An aspartate juts from a loop of the target, bacterial UPF0102 protein A2X37_01350, beside a surface of helix and strand that mixes hydrophobic side chains with arginines. Our binder is a nanobody, numbered sequentially along its chain. All structures and binding effects here are model predictions, not experimental findings.

Target sequence: MTRIATGKKAEDMAAEYLQAKGMIVIERNFRAKTGEIDLIARDADEIVFVEVRARASSGYGGAAASVDASKRRKVVRAASVWLAARGWDGPCRFDVVAVQGGRLEHIPGAFEADSR

Starting nanobody: QVQLVESGGGSVQAGGSLRLSCAASGTISNIFIFGWFRQAPGKEREGVAALLPQAGLEYYADSVKGRFTVSLDNAKNTVYLQMNSLKPEDTALYYCAAVKKLYFSHFSARYYAYWGQGTQVTVSA

Structure prediction before any mutation:
């Protein structure tokens, strides 16, 4: 119960933040066979796939944008399913929103950063 | 910064095969789409095949389905286009391209940020 409530709270905070930034949250908890997406939003002419992360510790969460390769694959595959189902022919990106307590960190284009 | 270098073009008789290579270097770990495009004289550039390495998905233009195969050798950072059962209509300058964003329209050249120089494929009747 507490874990589920904590995850839903973080997702609600992320959705409110994105809406305050002028984005339109169009779908939550999209599930495909091989992956899922926490939030899907529209930012002007761009579709934004959002991974919401609830951090437990501020001392070790500096790399909140780091999503391991396995999770990345699942999110990208789910996004591909969503794009095909909607016939979206415009740009899209992947964002991360890290939530800890009442604090929020938004990393736009988190999957586009070079990883060397 | 990504560099793409194509090779493997040449001349072949109809029914033959060729394998094109695209050696990728630079910051390539976050490429979402590798694409193969071609342009015949007097025609517009068209998408031929696309590979989404992070998702393990492949896409093909209808004109080449069942004849062409795209693949990636991660150890060599090289994308291949295996072209079988070649036809004179496949004669074109072939380009390798890449982009660090996901787009549904895999065959829209305008979305690709990085391009190779092109390699000529000529198929004789």
């Amino acid at each position: 119960m507490t874990r589920i409530a904590t995850g839903k709270k973080a997702e609600d905070m992320a959705a409110e933040y994105l809406q305050a930034k002028g984005m339109i949250v169009i779908e939550r908890n999209f599930r495909a066979k091989t992956g899922e997406i926490d939030l899907i939003a529209r930012d002007a002419d761009e579709i934004v796939f959002v991974e919401v992360r609830a951090r437990a510790s501020s001392g070790y969460g500096g790399a909140a944008a780091s999503v391991d390769a396995s999770k990345r694959r699942k999110v990208v595959r789910a996004a591909s399913v969503w794009l095909a189902a909607r016939g979206w022919d415009g740009p899209c990106r992947f964002d991360v929103v890290a939530v800890q307590g009442g604090r929020l960190e938004h990393i736009p284009g988190a999957f586009e950063a070079d990883s060397r | 910064q990504v560099q793409l270098v194509e090779s493997g073009g040449g001349s072949v008789q109809a029914g033959g095969s060729l394998r094109l290579s695209c050696a990728a270097s630079g910051t390539i770990s976050n490429i979402f789409i590798f694409g193969w495009f071609r342009q015949a004289p007097g025609k517009e550039r068209e998408g031929v095949a696309a590979l989404l390495p992070q998702a393990g998905l492949e896409y093909y233009a209808d004109s080449v389905k069942g004849r062409f195969t795209v693949s990636l050798d991660n150890a060599k950072n090289t994308v291949y286009l295996q072209m079988n059962s070649l036809k004179p209509e496949d004669t074109a300058l072939y380009y390798c391209a890449a982009v660090k964003k996901l787009y549904f329209s895999h065959f829209s050249a305008r979305y690709y940020a990085y391009w190779g120089q092109g390699t000529q494929v000529t198929v004789s009747a």

Replacements always refer to the binder. Each design is compared with the reference, the best so far.

## Positions 54 and 55

What do p.Gln54Tyr and p.Ala55Gly do in CDR2? Predicted binding is weaker. Gln54 only grazes the target, but Ala55 packs against target Val76 and Arg77, and its backbone hydrogen-bonds to Arg77. The variant has no reliable pose, so crowding by tyrosine and loosening by glycine remain guesses.

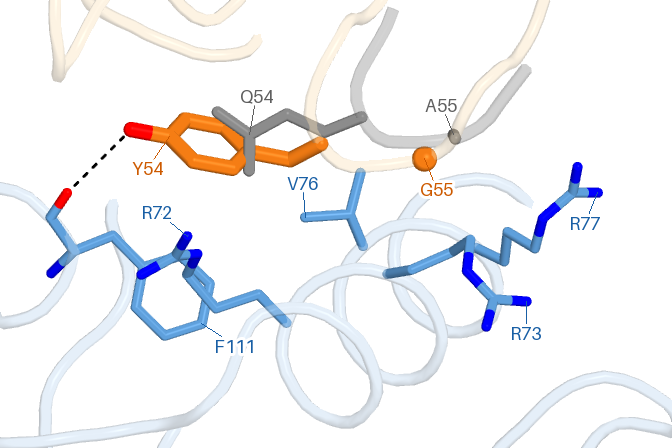
Replacements p.Gln54Tyr and p.Ala55Gly near target Arg72, Val76 and Arg77, with old side chains gray, new ones orange and target residues blue. Only one of the repeated predictions is pictured each time, with dashes for its possible hydrogen bonds; only those that persist from model to model count as bonds in the text.

## Positions 27 and 56

How about p.Thr27His with p.Gly56Glu? The pair comes out ahead in the prediction and becomes the reference. His27 makes no lasting contact, whereas Glu56, unlike the glycine, packs against target Arg73 and hydrogen-bonds to Arg77 through its backbone. An acid plausibly suits these arginines, though neither replacement is tested alone.

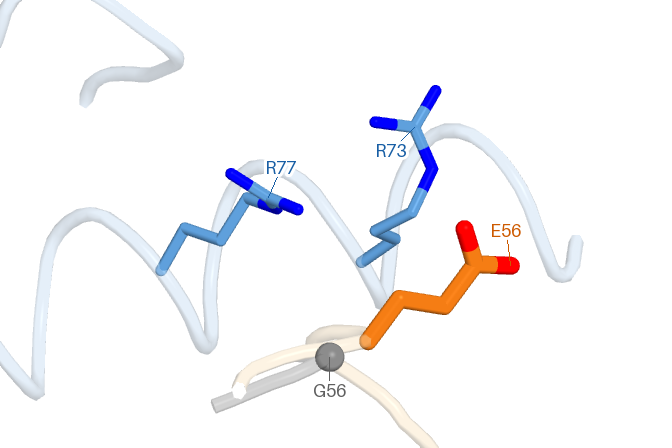
Replacement p.Gly56Glu with target Arg73 and Arg77.

## Positions 102 and 103

Can CDR3 take p.Leu102Gly and p.Tyr103Ile? The calculation disfavors them. Leu102 packs against target Leu83, Cys92 and Phe94; glycine offers only a backbone hydrogen bond to Cys92. Ile103 adds target Pro91 to the Gly90 contact, but the pose shifts and binder Lys101 loses both its salt bridges. Lost hydrophobic packing may outweigh the new contacts.

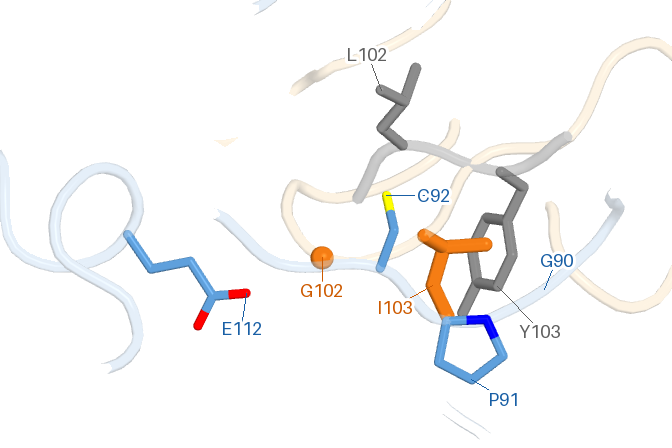
Replacements p.Leu102Gly and p.Tyr103Ile, superimposed on the reference, near target Gly90, Pro91 and Cys92.

## Positions 32 and 103

What if two aromatic rings go, through p.Phe32Leu and p.Tyr103Met? Predicted binding is far weaker. In the reference, Phe32 of CDR1 rests on target Phe94, and Tyr103 on Gly90. The flat rings may fit in ways these side chains cannot, but without a credible pose we cannot apportion the loss.

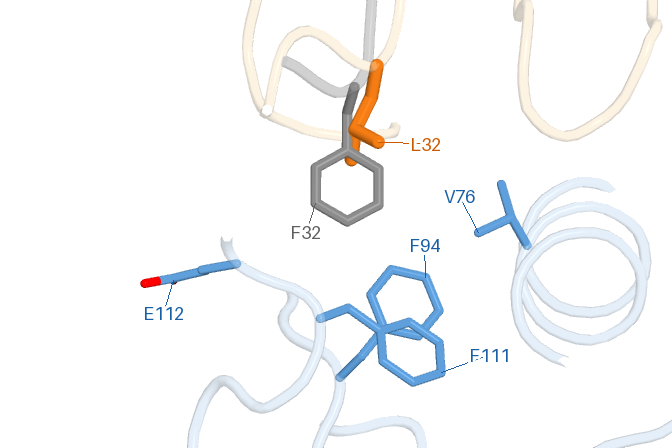
Replacement p.Phe32Leu near target Val76, Phe94 and Phe111.

## Position 32

And a larger ring, p.Phe32Trp? It is expected to reduce affinity. Tryptophan keeps target Phe94 and adds Val76 and Phe111, while binder Lys101 loses its salt bridge to target Glu112. Perhaps the bulk disturbs its neighbors: touching more need not mean fitting better.

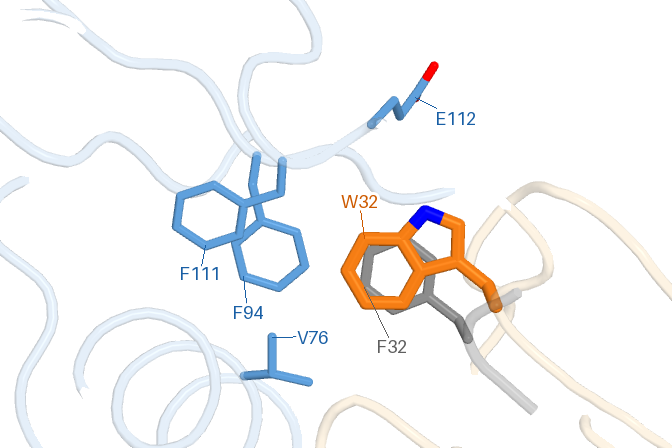
Replacement p.Phe32Trp with target Val76, Phe94, Phe111 and Glu112.

## Positions 54 and 104

Where do p.Gln54Val and p.Phe104His take us? Predicted binding is stronger, and both are carried forward. Val54 packs against target Arg72 and Val76, which glutamine merely brushes. His104 retains phenylalanine's packing on target Leu83 and Ala84 and adds a hydrogen bond to the loop aspartate, Asp89, although binder Arg110 and Tyr111 lose their bonds to it. A polar ring seems suited to this boundary between hydrophobic and charged surface, but either replacement could supply the gain.

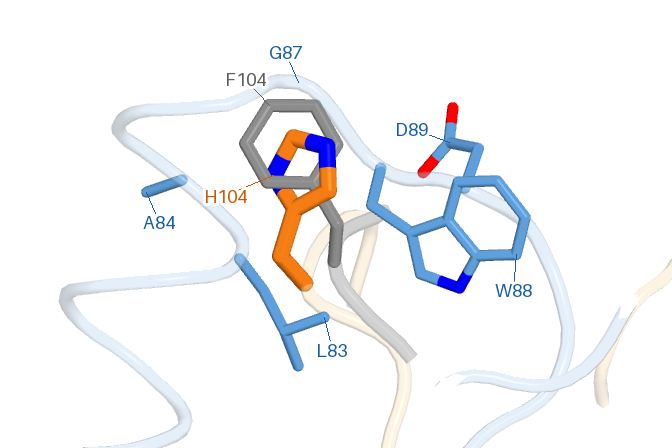
Replacement p.Phe104His with target Leu83, Ala84 and Asp89.

## Position 52

Does moving a branch, with p.Leu52Ile, matter? The prediction is essentially unchanged, so leucine stays. Both isomers skim target Ser80, and isoleucine also brushes Val76, probably too lightly to count.

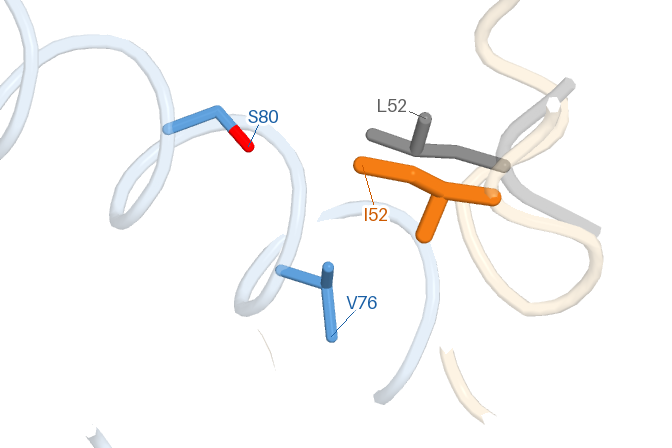
Replacement p.Leu52Ile near target Val76 and Ser80.

## Positions 28 and 104

What follows from p.Ile28Thr and p.His104Ser? This design comes out behind in the prediction. Neither residue at 28 holds a target contact. Ser104 still touches target Leu83 and hydrogen-bonds to the Trp88 backbone, but gives up Ala84 and Asp89, suggesting it is too short to span them.

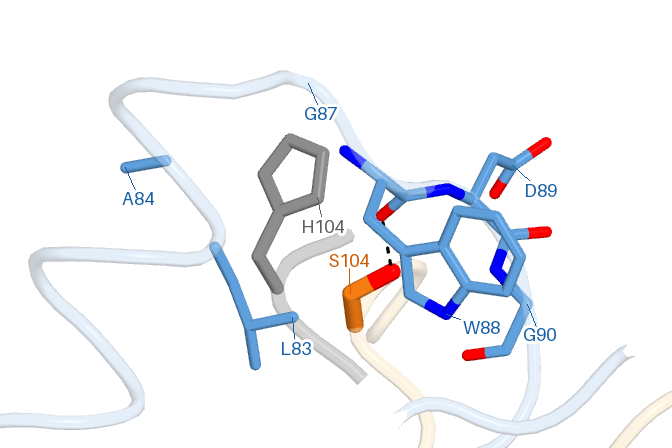
Replacement p.His104Ser with target Leu83, Ala84, Trp88 and Asp89.

## Positions 30 and 57

How does the binder respond to p.Asn30Arg and p.Leu57Pro? The calculation strongly disfavors the pair. Asn30 lies against target Glu112 and Leu57 against Arg77 in the reference; the variant finds no dependable pose. Arginine might suit its acidic surroundings, while proline could distort CDR2, but their effects cannot be separated.

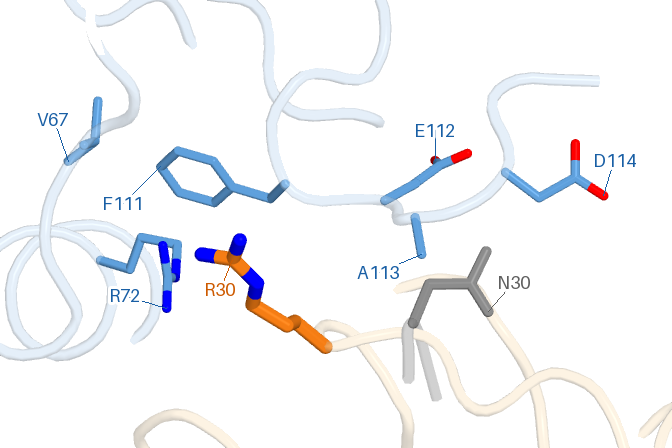
Replacement p.Asn30Arg, superimposed on the reference, near target Glu112 and Asp114.

## Position 105

What does p.Ser105Arg bring? It is expected to enhance affinity greatly, giving a new reference. Serine hydrogen-bonds to target Asp89; arginine packs against it and forms a salt bridge. Binder Tyr103 loses its contact with target Gly90, apparently a small price for pairing opposite charges. Here the credit belongs to one replacement.

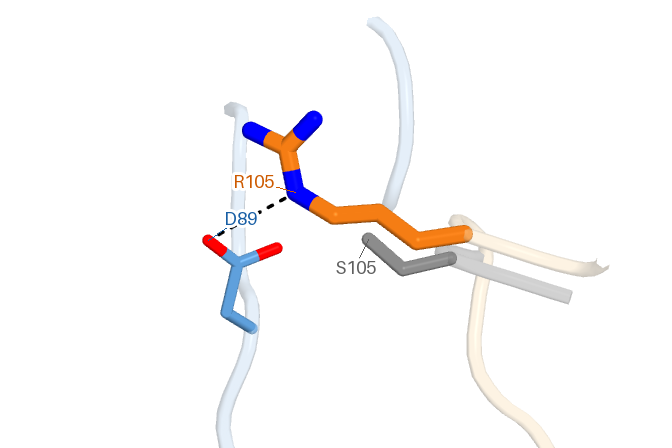
Replacement p.Ser105Arg with target Asp89.

## Positions 54 and 102

Are p.Val54Met and p.Leu102Ile fair exchanges? They come out far behind in the prediction. Met54 keeps valine's contacts and reaches target Phe111, and binder Glu56 gains a salt bridge to Arg73. Ile102, however, trades target Val76 and Ala79 for Ser80, keeping Leu83 and Phe94. Branching nearer the backbone may spoil the fit, though methionine could also contribute.

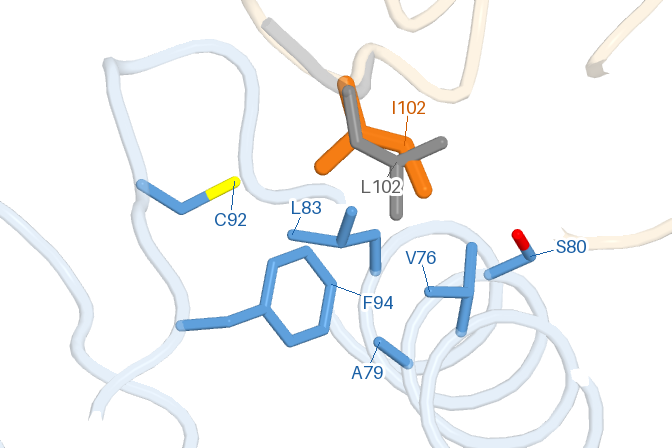
Replacement p.Leu102Ile with target Val76, Ala79, Ser80, Leu83 and Phe94.

## Position 105 again

How does p.Arg105Tyr compare? Predicted binding is much weaker. Tyrosine still packs on target Asp89 and hydrogen-bonds to the Gly87 backbone, but the salt bridge disappears. Binder His104 also loses its bond to Asp89, and Leu102 slips off target Val76 and Ala79. With both neutral residues trailing arginine, charge looks more important than bulk.

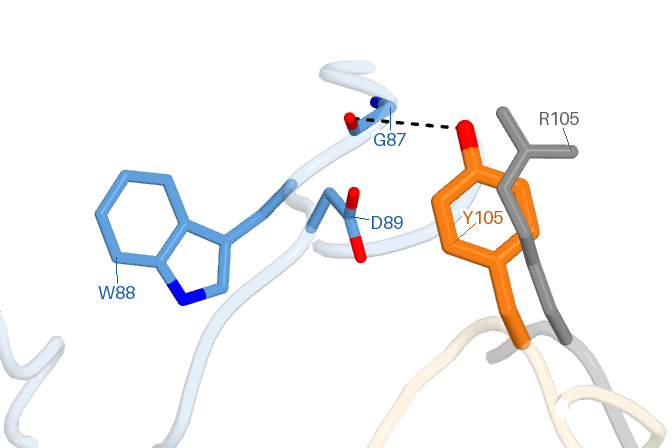
Replacement p.Arg105Tyr with target Gly87, Trp88 and Asp89.

## Positions 29 and 102

What should we expect of p.Ser29Asp with p.Leu102Val? The calculation puts them far behind, and no convincing pose emerges. Ser29 lies loosely beside target Asp114, which might repel another acid. Valine may also be too short for the hydrophobic patch Leu102 covers.

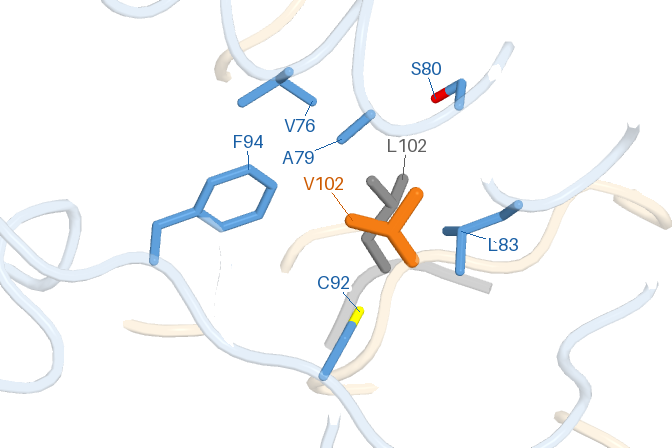
Replacement p.Leu102Val near target Val76, Ala79, Leu83 and Phe94.

## Position 30

What happens with p.Asn30Glu? Predicted binding is about the same, and asparagine stays. Both side chains pack against target Glu112. The contacts do not explain why the like charges are tolerated.

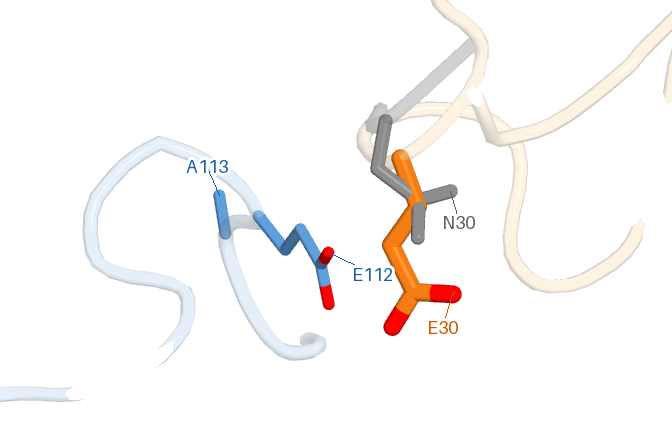
Replacement p.Asn30Glu with target Glu112 and Ala113.

## Positions 32 and 101

What about p.Phe32Trp together with p.Lys101Glu? The combination is expected to reduce affinity. Trp32 adds contacts with target Glu112 and Ala113, but reversing the charge at 101 removes salt bridges to target Glu46 and Glu112, and binder Leu102 leaves Val76 and Ala79. Since tryptophan alone is already disfavored, the cost of the reversal is uncertain.

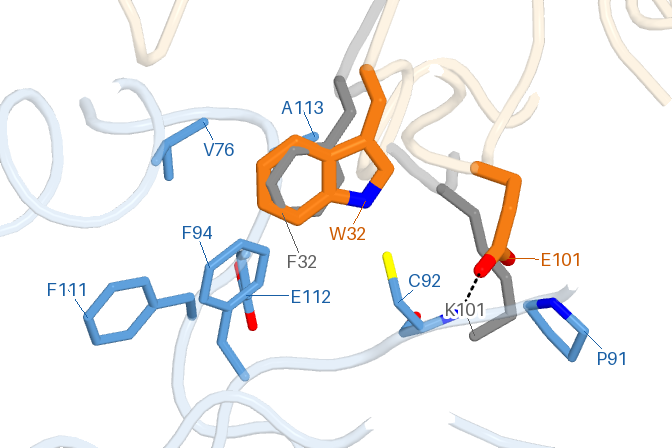
Replacements p.Phe32Trp and p.Lys101Glu with target Val76, Pro91, Phe94 and Glu112.

## What the target asks for

The best design carries p.Thr27His, p.Gln54Val, p.Gly56Glu, p.Phe104His and p.Ser105Arg. It comes out far ahead of the start in the prediction, with a confidently modelled interface.

Final nanobody: QVQLVESGGGSVQAGGSLRLSCAASGHISNIFIFGWFRQAPGKEREGVAALLPVAELEYYADSVKGRFTVSLDNAKNTVYLQMNSLKPEDTALYYCAAVKKLYHRHFSARYYAYWGQGTQVTVSA

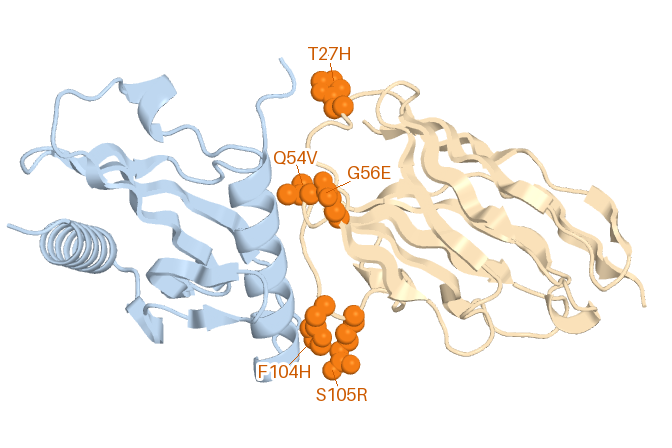
The final complex, with the target pale blue, the binder pale orange and side chains that differ from the start as orange spheres.

The predictions most clearly favor a positive charge facing target Asp89, supplied by binder Arg105, with His104 alongside linking that acid to Leu83 and Ala84. The hydrophobic patch around target Val76, Leu83 and Phe94 appears to need a precise fit from binder Leu102 and Phe32. On evidence from paired replacements, the predictions also favor compact Val54 and Ala55 against the helix, Glu56 and Leu57 beside its arginines, and Lys101 between target Glu46 and Glu112.

Binder positions 30 and 52 tolerate the single replacements tried. The calculations discourage tryptophan at 32 and a neutral residue at 105 and, less conclusively, shortening or reshaping Leu102, shrinking His104, reversing the charge at 101 or placing proline at 57.